The binder covered a mixed patch of its target, built from several β-strands and the loops beside them. Part of the patch was acidic, part was rich in arginine and histidine, and part was broad and aromatic, with a tryptophan standing out from a loop. The target was a bleomycin resistance protein from Actinomycetes; proteins of this family protect cells by binding the drug and holding it out of action. The binder was a three-helix miniprotein of 65 residues.

Every structure and every effect on binding described here was computed by a structure prediction model, which scored the interfaces; nothing was measured.

Target sequence: MTDRAVPNLPSRDFDATIAFYGRFGFEPVHREHAWLILRRGALELEFFPYEELVPEESSFMCSIRVDDVDELYRTVAEAGIGEASVGFPRRHPVRTQPWGQRAGFLVDLDGTQLHLIENTGSPDGQSDADLTNRPRRAEAPSP

Starting binder sequence: MDVEKVFEQLQEAEFEDLLEVLEDAKEEFERDKEEGKLSKAEIADFRKLFKFYLSQYLYHKRKRQ

This is the structural model for those sequences.
Amino acid sequence: MTDRAVPNLPSRDFDATIAFYGRFGFEPVHREHAWLILRRGALELEFFPYEELVPEESSFMCSIRVDDVDELYRTVAEAGIGEASVGFPRRHPVRTQPWGQRAGFLVDLDGTQLHLIENTGSPDGQSDADLTNRPRRAEAPSP
Amino acid sequence: MDVEKVFEQLQEAEFEDLLEVLEDAKEEFERDKEEGKLSKAEIADFRKLFKFYLSQYLYHKRKRQ
Repeated sequence: MTDRAVPNLPSRDFDATIAFYGRFGFEPVHREHAWLILRRGALELEFFPYEELVPEESSFMCSIRVDDVDELYRTVAEAGIGEASVGFPRRHPVRTQPWGQRAGFLVDLDGTQLHLIENTGSPDGQSDADLTNRPRRAEAPSP
Repeated sequence: MDVEKVFEQLQEAEFEDLLEVLEDAKEEFERDKEEGKLSKAEIADFRKLFKFYLSQYLYHKRKRQ
């Protein structure tokens, strides 16, 4: 078992949340009246009931970091979730953001803003022992 | 304020200009909010966008030093 922290997000209706997230590959791995856990590969989200939530007033956010953000976004788009500037749910395309990282957005049924973020090209611990504390070499083929 | 336009401005900004875009947007937001011109949805959307972009700016500014 690997240590991890898991986001806890609101849901007005667990059935609706399961159906929504299931459209792009999340599956329930635990469900009871007070708690819901969804998983998509290594991604895990947990939900608590919040029936009085007003999505238009929600301040809930979550970052989802993946190696292949285009595949994740494509799955969301193919699930029929609309690209729109307002409303719930909605999606916004993956773009290279001003800080250089590729990221898109998904706002779920309950108004939670999800950041769909491409992982950087940093490998796990990199065989070069000085990777952890040094600025990157601009010319090296690894960012 | 038009939150959609602010979102596009934030996405299209050069990194060096991002803080200025954020500060200008915040000033317009606070004025329009105080004048009652923003819906609750616009307020919530702006606050989430602002917090995300500001946190990314501050984090990556430190990394670029």

In the starting model, helix 3 of the binder did most of the work. Its K40 and D45 formed salt bridges with the target's E57 and R90, K48 reached the strand residues M61 and Q113, and F52 and Y53 lay among the target's W99, F105 and H115. Helix 1 added E4 at S85, F7 at H92 and F105, and E8 at R95. From helix 2, F15 and L18 covered P98. Each candidate below altered the baseline, meaning the best design so far.

## Trial 1: A44N

The first candidate carried a single mutation on helix 3. A44 was a small side chain resting against the target's E56, with nothing polar to offer the loop around it.

A44N likely made the binder, relative to the baseline, a tighter binder, and it was carried forward. The modelled N44 hydrogen-bonded to the backbone of the target's E56 and S58 and also touched E57. An amide can satisfy exposed backbone groups where a methyl cannot, which probably explains the gain.

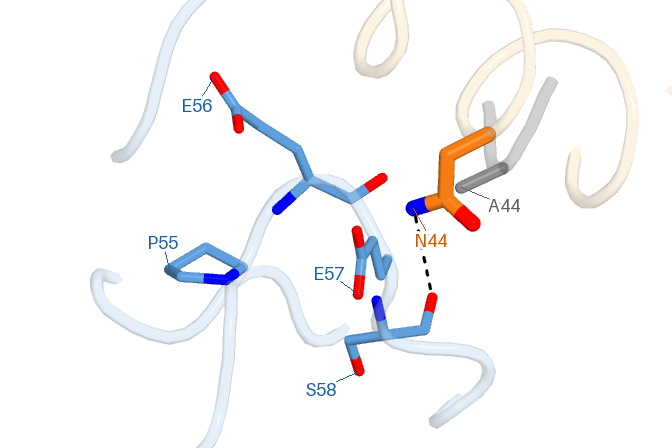
Close-up of A44N near the target's P55, E56, E57 and S58, with the old side chain gray, the new one orange and the target's residues blue. These views use one predicted model apiece and draw its polar contacts as dashes; the description keeps to bonds found in a majority of the models.

## Trial 2: Q11H + E12Q + R64N

Two of these mutations sat on helix 1, where Q11 lay against the target's R95 and E12 only brushed it. The third was near the end of helix 3, where R64 hydrogen-bonded to the backbone of W99.

Computed Q11H + E12Q + R64N vs. the baseline; predicted outcome negative for binding. The baseline was kept. H11 still met R95, but Q12 and N64 had no lasting contact with the target. The loss of an acid near R95 and of the arginine's hydrogen bond may both have contributed; the trial could not separate them.

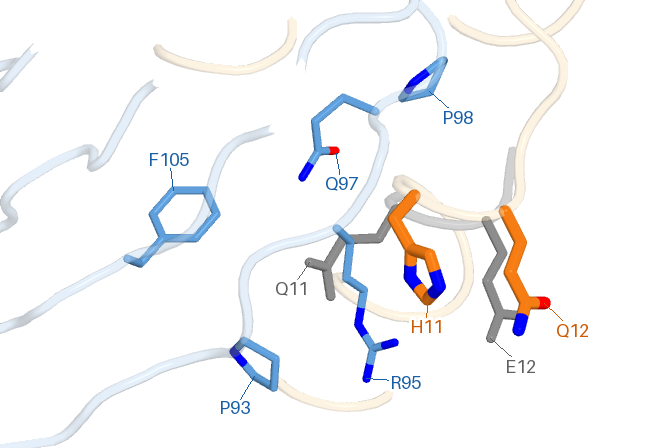
Close-up of Q11H and E12Q with the target's P93, R95, Q97, P98 and F105.

## Trial 3: E12D + K40E + D45E

This candidate changed three charged positions. E12 lay at the edge of the target's R95, K40 formed a salt bridge with E57, and D45 formed one with R90.

Carrying E12D + K40E + D45E, the binder was probably a much weaker binder than the baseline, which stood. D12 still only brushed R95, and E45 kept its bridge to R90. E40, however, placed a negative charge close to the target's own E57, and that repulsion is the likeliest reason for the loss.

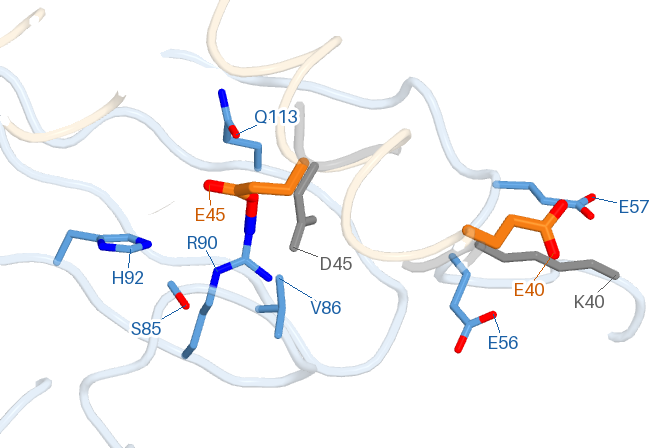
Close-up of K40E and D45E, with the target's E56, E57, S85, V86, R90, H92 and Q113.

## Trial 4: A41S + N44A + H60W

All three mutations were on helix 3. A41 rested against the target's E56, N44 held the backbone of E56 and S58, and H60 lay against W99.

Engineered into the baseline, the A41S + N44A + H60W mutations were predicted to preserve binding to the target. With no gain, they were not adopted. A44 gave up both hydrogen bonds and kept only E57, while W60 covered W99 and reached Q101. The larger aromatic contact may have offset the lost polar ones, though the trial did not test this separately.

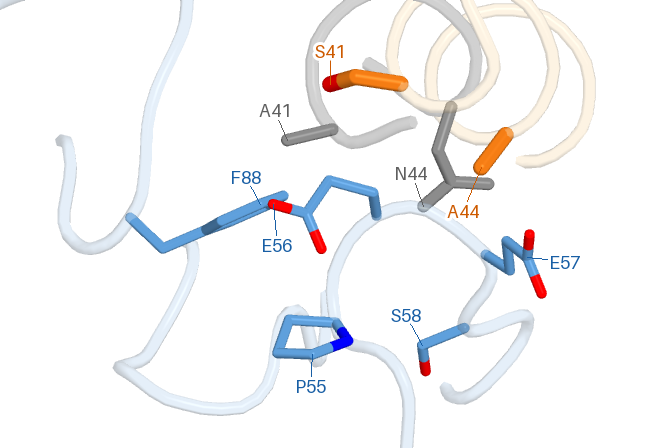
Close-up of A41S and N44A beside the target's P55, E56, E57, S58 and F88.

## Trial 5: E14D + F15S + N44K + K48H

E14, in the loop after helix 1, skimmed the target's P98, and F15 covered P98 and W99. On helix 3, N44 held the E56–S58 loop, while K48 hydrogen-bonded to the backbone of S58 and G111 and lay along S59, M61 and Q113.

The E14D + F15S + N44K + K48H change seemed, by prediction, to hurt badly, and the baseline was unchanged. The model could not place this candidate reliably, so no new contacts can be described. Replacing an aromatic residue with a small polar one is a plausible contributor, but the four mutations came together.

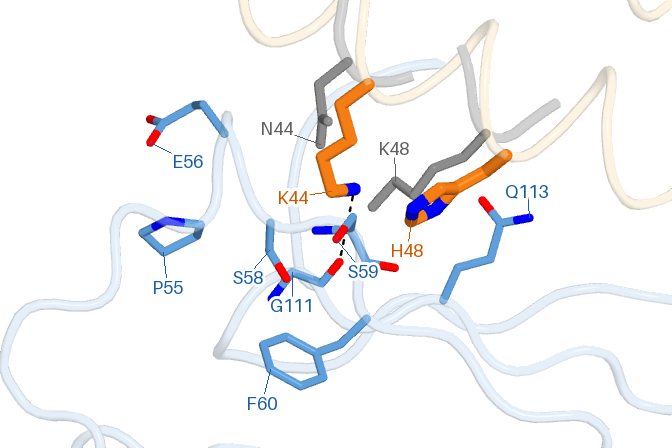
Close-up of N44K and K48H with the target's P55, E56, S58, S59, F60, G111 and Q113.

## Trial 6: E12D + L49W + Q56E

E12 on helix 1 merely brushed the target's R95. On helix 3, L49 skimmed Q113 and Q56 lay against W99.

Computed for E12D + L49W + Q56E: tighter predicted binding to the target. All three mutations entered the baseline. D12 now formed a salt bridge with R95, W49 hydrogen-bonded to Q113, and E56 stayed on W99. Tryptophan offers both a large surface and a hydrogen-bonding group, so L49W is a reasonable source of the gain, but credit cannot be divided among the three.

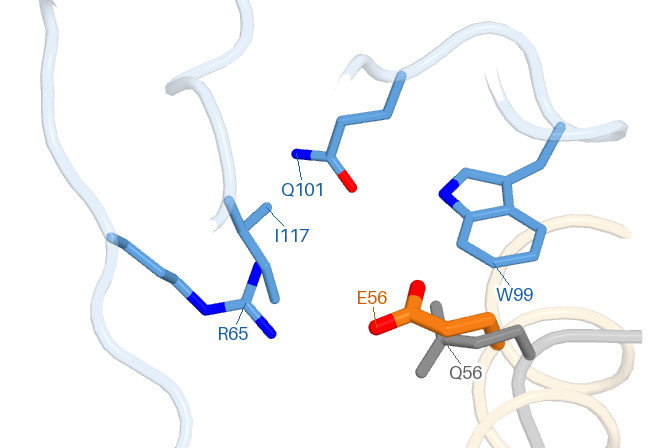
Close-up of Q56E with the target's R65, W99, Q101 and I117.

## Trial 7: E4Y + L10I + A41S + H60W

On helix 1, E4 hydrogen-bonded to the target's S85, and L10 skimmed P98. On helix 3, A41 grazed E56 and H60 lay against W99.

E4Y + L10I + A41S + H60W likely made the binder, relative to the baseline, a tighter binder, and the set was carried forward. Y4 rested on both S85 and H92, and W60 covered W99 and T120. I10 and S41 changed little, and L18 lost its touch on W99. The added aromatic surface at positions 4 and 60 probably helped, although the group was tested only as a whole.

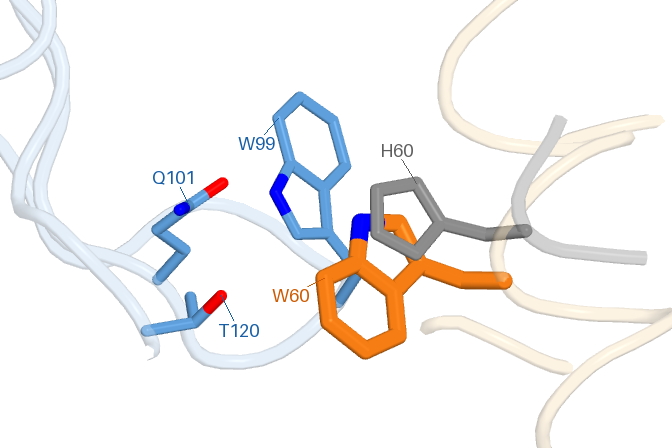
Close-up of H60W with the target's W99, Q101 and T120.

## Trial 8: Y4F + D45E + E56D + R62L

Y4 touched the target's S85 and H92, D45 bridged to R90, and E56 lay against W99. R62, near the end of helix 3, had no lasting contact.

Computed Y4F + D45E + E56D + R62L vs. the baseline; predicted outcome strongly negative for binding. The baseline was retained. The first three positions kept their target partners, and L62 remained without one. The binder did shift on the target, and F52 lost I117, but the contacts do not account for so large a drop.

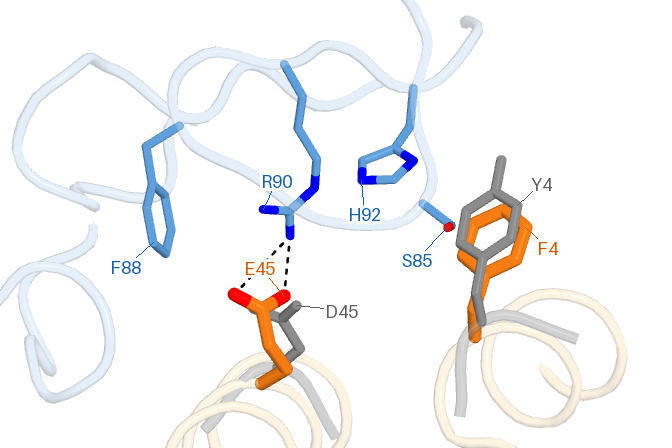
Close-up of Y4F and D45E with the target's S85, F88, R90 and H92.

## Trial 9: D12Q + F15Y + K40A + K48M

Here D12 bridged to the target's R95, F15 covered P98 and W99, and K40 bridged to E57. K48 hydrogen-bonded to the backbone of S58 and G111.

Carrying D12Q + F15Y + K40A + K48M, the binder was probably a far weaker binder than the baseline, which remained in place. Y15 kept its neighbors and M48 still lay on S59, M61 and Q113. Both salt bridges and the hydrogen bonds of K48 were gone. Removing three charged side chains from a polar, charged region is the likely cause, in unknown proportions.

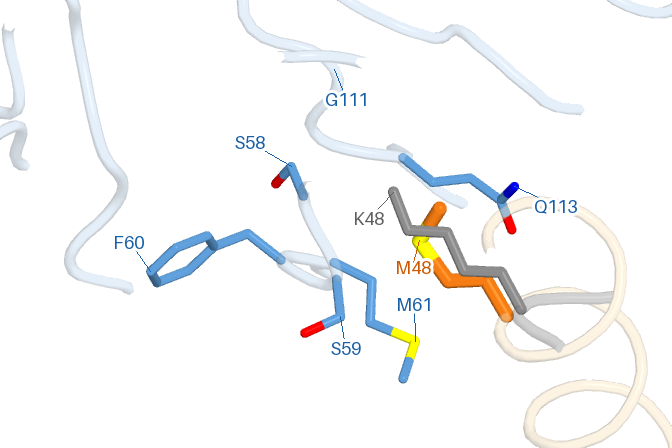
Close-up of K48M with the target's S58, S59, F60, M61, G111 and Q113.

## Trial 10: A13L + N44A + K63Q + R64V

A13, in the first loop, skimmed the target's P98. N44 hydrogen-bonded to the backbone of E56 and S58, R64 did the same at W99, and K63 pointed at nothing in particular.

Engineered into the baseline, the A13L + N44A + K63Q + R64V mutations were predicted to loosen binding to the target, so they were dropped. A44 kept only E57, and V64 moved to P143. L13 and Q63 made slight contacts at most. Neither alanine nor valine has a side chain that can replace the lost hydrogen bonds, a likely part of the penalty.

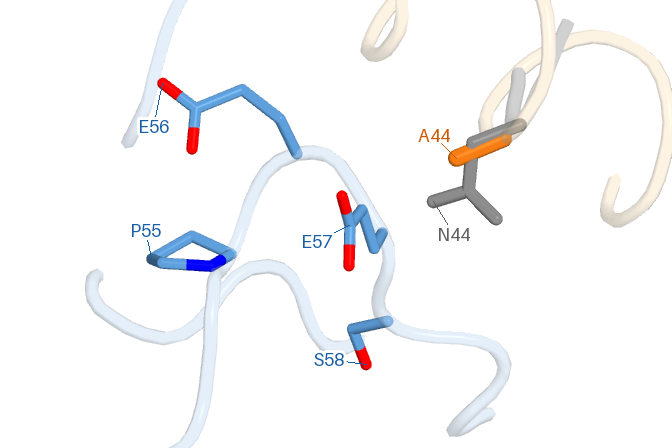
Close-up of N44A with the target's P55, E56, E57 and S58.

## Trial 11: Y4E + N44A + K51N

Y4 rested on the target's S85 and H92, N44 held the E56–S58 loop, and K51 on helix 3 lay along M61.

The Y4E + N44A + K51N change seemed, by prediction, to hurt severely, and the baseline did not move. E4 retained S85 but not H92, A44 retained only E57, and N51 just grazed M61. The binder also shifted, taking W49 off H92. Lost aromatic, polar and long-chain contacts probably added up, with no way to rank them.

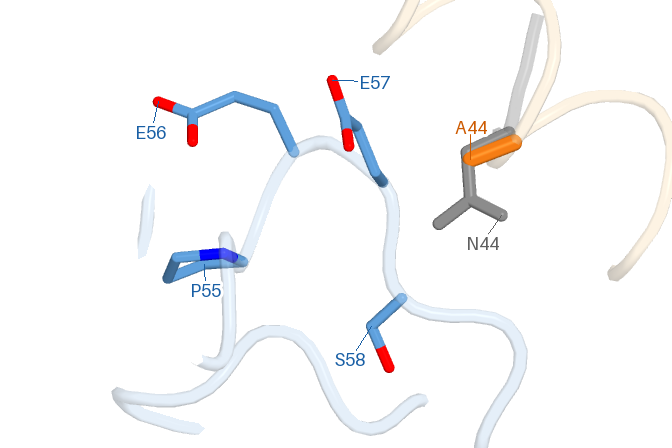
Close-up of N44A, tested here with Y4E and K51N, showing the target's P55, E56, E57 and S58.

## Trial 12: E14K + F15N + K48R + Q65M

E14 skimmed the target's P98, F15 covered P98 and W99, and K48 held the backbone of S58 and G111. Q65, the last residue, touched nothing consistently.

Computed for E14K + F15N + K48R + Q65M: much weaker predicted binding to the target. The baseline stood. R48 preserved the lysine's contacts and added the backbone of F60, while N15 still met P98 and W99. Asparagine is a poorer match than phenylalanine for a hydrophobic, aromatic surface, so F15N is a reasonable suspect, though not an isolated one.

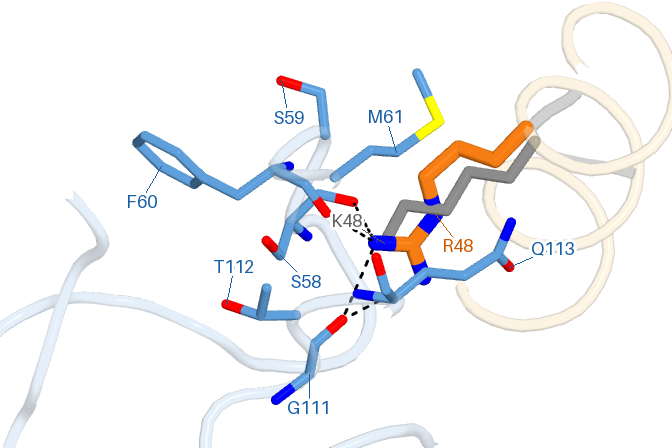
Close-up of K48R with the target's S58, S59, F60, M61, G111, T112 and Q113.

## Trial 13: E8S + E56V + R62W + R64V

E8 on helix 1 brushed the target's R95, and E56 lay against W99. R62 had no stable partner, while R64 hydrogen-bonded to the backbone of W99.

E8S + E56V + R62W + R64V likely made the binder, relative to the baseline, a looser binder, and it was set aside. S8 and V56 kept their neighbors, W62 found none, and V64 only grazed R134. The clearest change was the loss of R64's hydrogen bond, which valine's side chain cannot make.

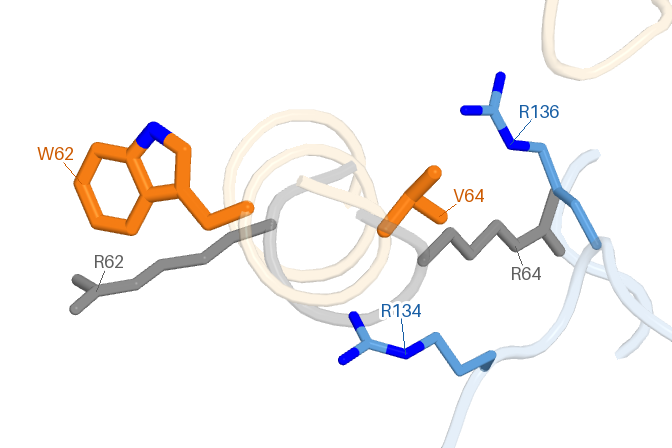
Close-up of R62W and R64V near the target's R134 and R136, with the old binder laid onto the new pose.

## Trial 14: R62L

This candidate tested position 62 alone. The baseline arginine had no lasting contact with the target.

Computed R62L vs. the baseline; predicted outcome flat for binding. The arginine stayed. L62 was equally without a partner, which fits a side chain lying outside the working interface.

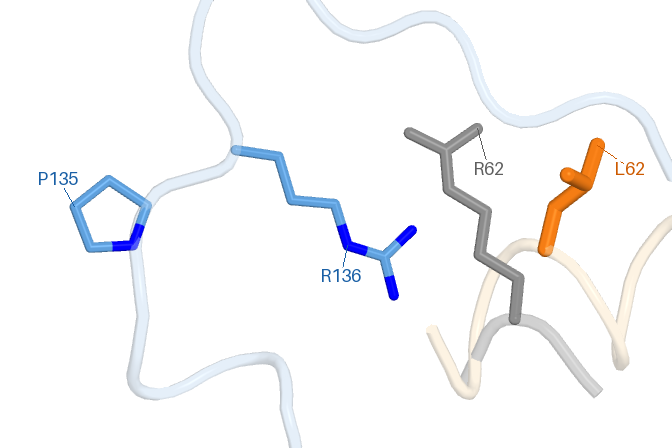
Close-up of R62L near the target's P135 and R136.

## Trial 15: W60M

W60, toward the end of helix 3, covered the target's W99 and T120. It was replaced on its own.

Carrying W60M, the binder was probably a weaker binder than the baseline, which kept its tryptophan. M60 still met W99 but no longer T120. Methionine is hydrophobic but smaller and not aromatic, so it likely made a poorer partner for the target's tryptophan.

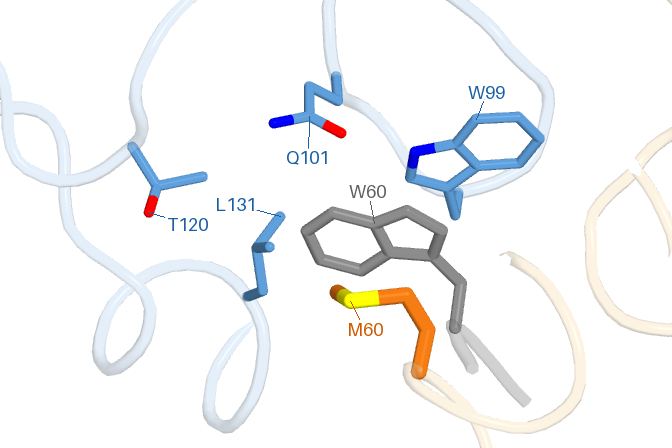
Close-up of W60M with the target's W99, Q101, T120 and L131.

## Trial 16: K48Q

K48 hydrogen-bonded to the backbone of the target's S58 and G111 and lay along S59, M61 and Q113. Only this residue was changed.

Engineered into the baseline, the K48Q mutation was predicted to loosen binding to the target, and it was not adopted. Q48 kept S58, M61 and Q113 but lost G111 and S59, and W49 lost its hydrogen bond to Q113. Glutamine is shorter and uncharged, which probably limited its reach.

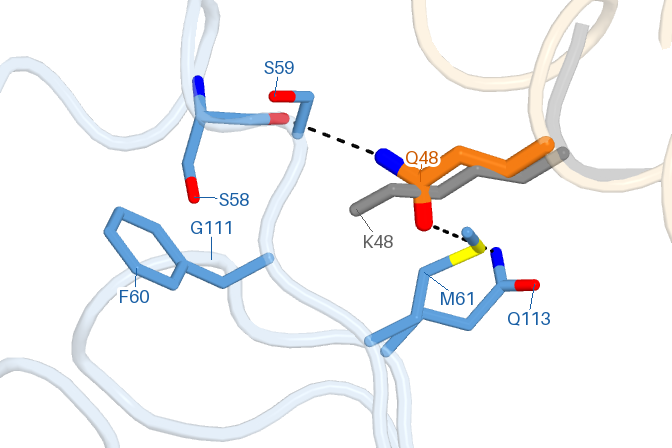
Close-up of K48Q with the target's S58, S59, F60, M61, G111 and Q113.

## Trial 17: D12E

D12 on helix 1 formed a salt bridge with the target's R95. This mutation lengthened the side chain and kept its charge.

The D12E change seemed, by prediction, to do nothing, and the aspartate remained. E12 only brushed R95, without the salt bridge. Keeping a negative charge near the arginine may have been enough.

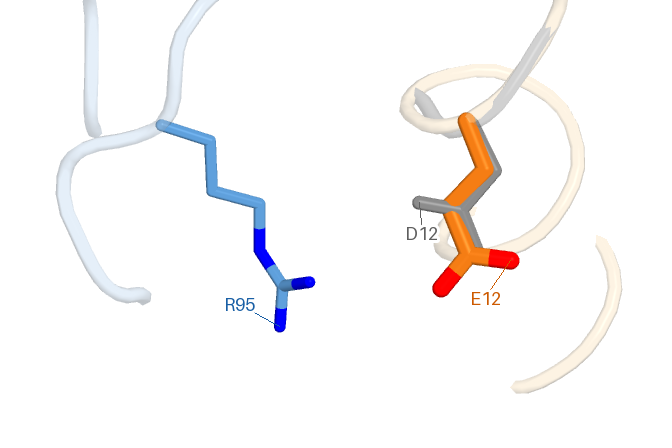
Close-up of D12E with the target's R95, with the old binder laid onto the new pose.

## Trial 18: I10L + Q11Y + L18M + R62K

I10 skimmed the target's P98. Q11 lay on R95 and hydrogen-bonded to Q97, L18 on helix 2 covered P98, and R62 remained unpartnered.

Computed for I10L + Q11Y + L18M + R62K: weaker predicted binding to the target. The baseline was kept. Y11 touched R95 and Q97 without the hydrogen bond, and M18 gained W99. The binder shifted, though, costing F7 its contacts with H92 and F105 and D12 its salt bridge. The bulkier Y11 may have forced that movement, but this is uncertain.

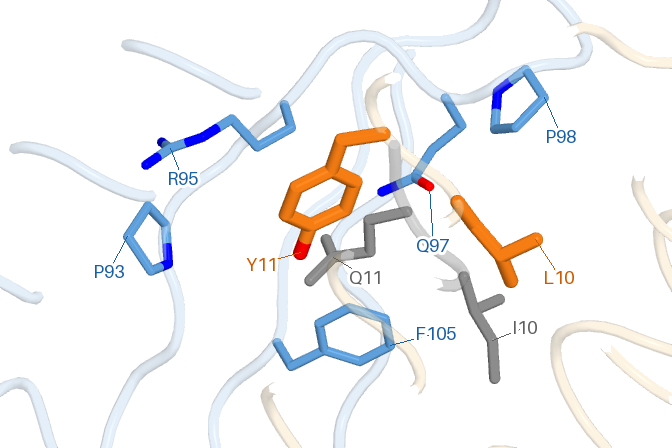
Close-up of I10L and Q11Y with the target's P93, R95, Q97, P98 and F105.

## Trial 19: Y53R

Y53 on helix 3 hydrogen-bonded to the target's Q97 and lay against Q97, W99 and F105. It was changed alone.

Y53R likely made the binder, relative to the baseline, a far looser binder, and the tyrosine stayed. The model gave no dependable placement, so R53's contacts cannot be read. Trading an aromatic ring for a charged chain beside W99 and F105 is the probable reason.

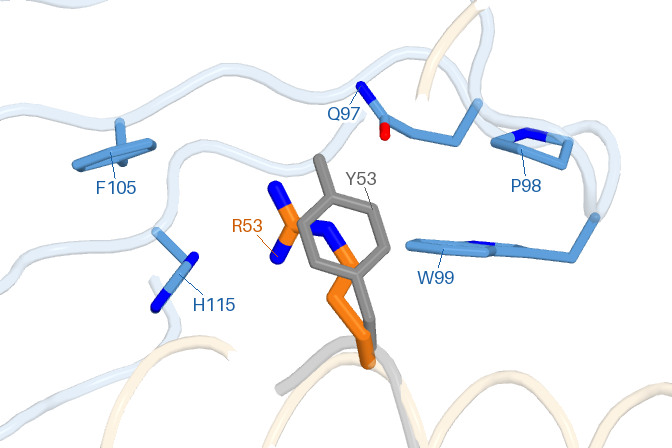
Close-up of Y53R with the target's Q97, P98, W99, F105 and H115.

## The final design

The overall best was the baseline set in trial 7. It combined A44N, E12D, L49W, Q56E, E4Y, L10I, A41S and H60W, and was predicted to bind far better than the starting design.

Final binder sequence: MDVYKVFEQIQDAEFEDLLEVLEDAKEEFERDKEEGKLSKSEINDFRKWFKFYLSEYLYWKRKRQ

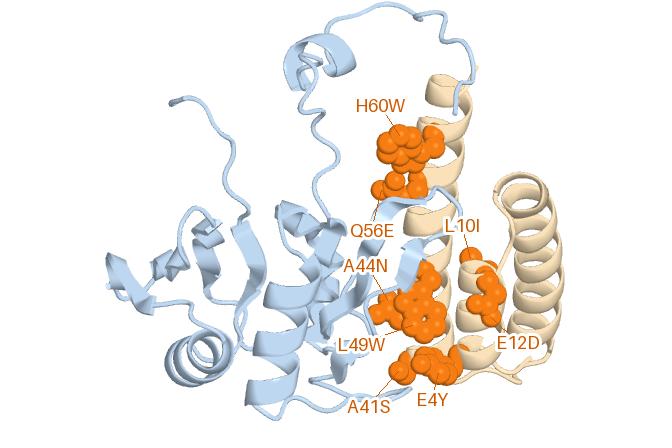
The whole final complex, with the target pale blue, the binder pale orange and the side chains that differ from the start shown as orange spheres.

## What this target wants from a binder

The predictions favored an aromatic face on helix 3 against the target's W99 and F105. Y53 had the strongest support, since arginine there alone was computed to be very costly. Tryptophan at 60 was favored over methionine in a direct test. W49 and Y4 arrived only within successful groups, so their separate value is open. F15 also appears worth keeping: serine, asparagine and tyrosine there all featured in much weaker candidates, though never alone.

Near the target's E56–S58 loop, the predictions favored asparagine at 44, which helped by itself. Alanine there came out level in one group and worse in two. Lysine suited position 48, where glutamine alone was weaker; arginine kept the contacts, but its own effect is unresolved. A positive charge at 40 suited E57, and glutamate there is best avoided.

Around the arginines, an acid at 12 was favored, with aspartate and glutamate predicted equivalent. D45 is the safer choice at R90, because both groups containing D45E fell sharply, for reasons the contacts do not show. R64 was also best left alone, since every group that replaced it weakened. Position 62 tolerated leucine and looks freest to change.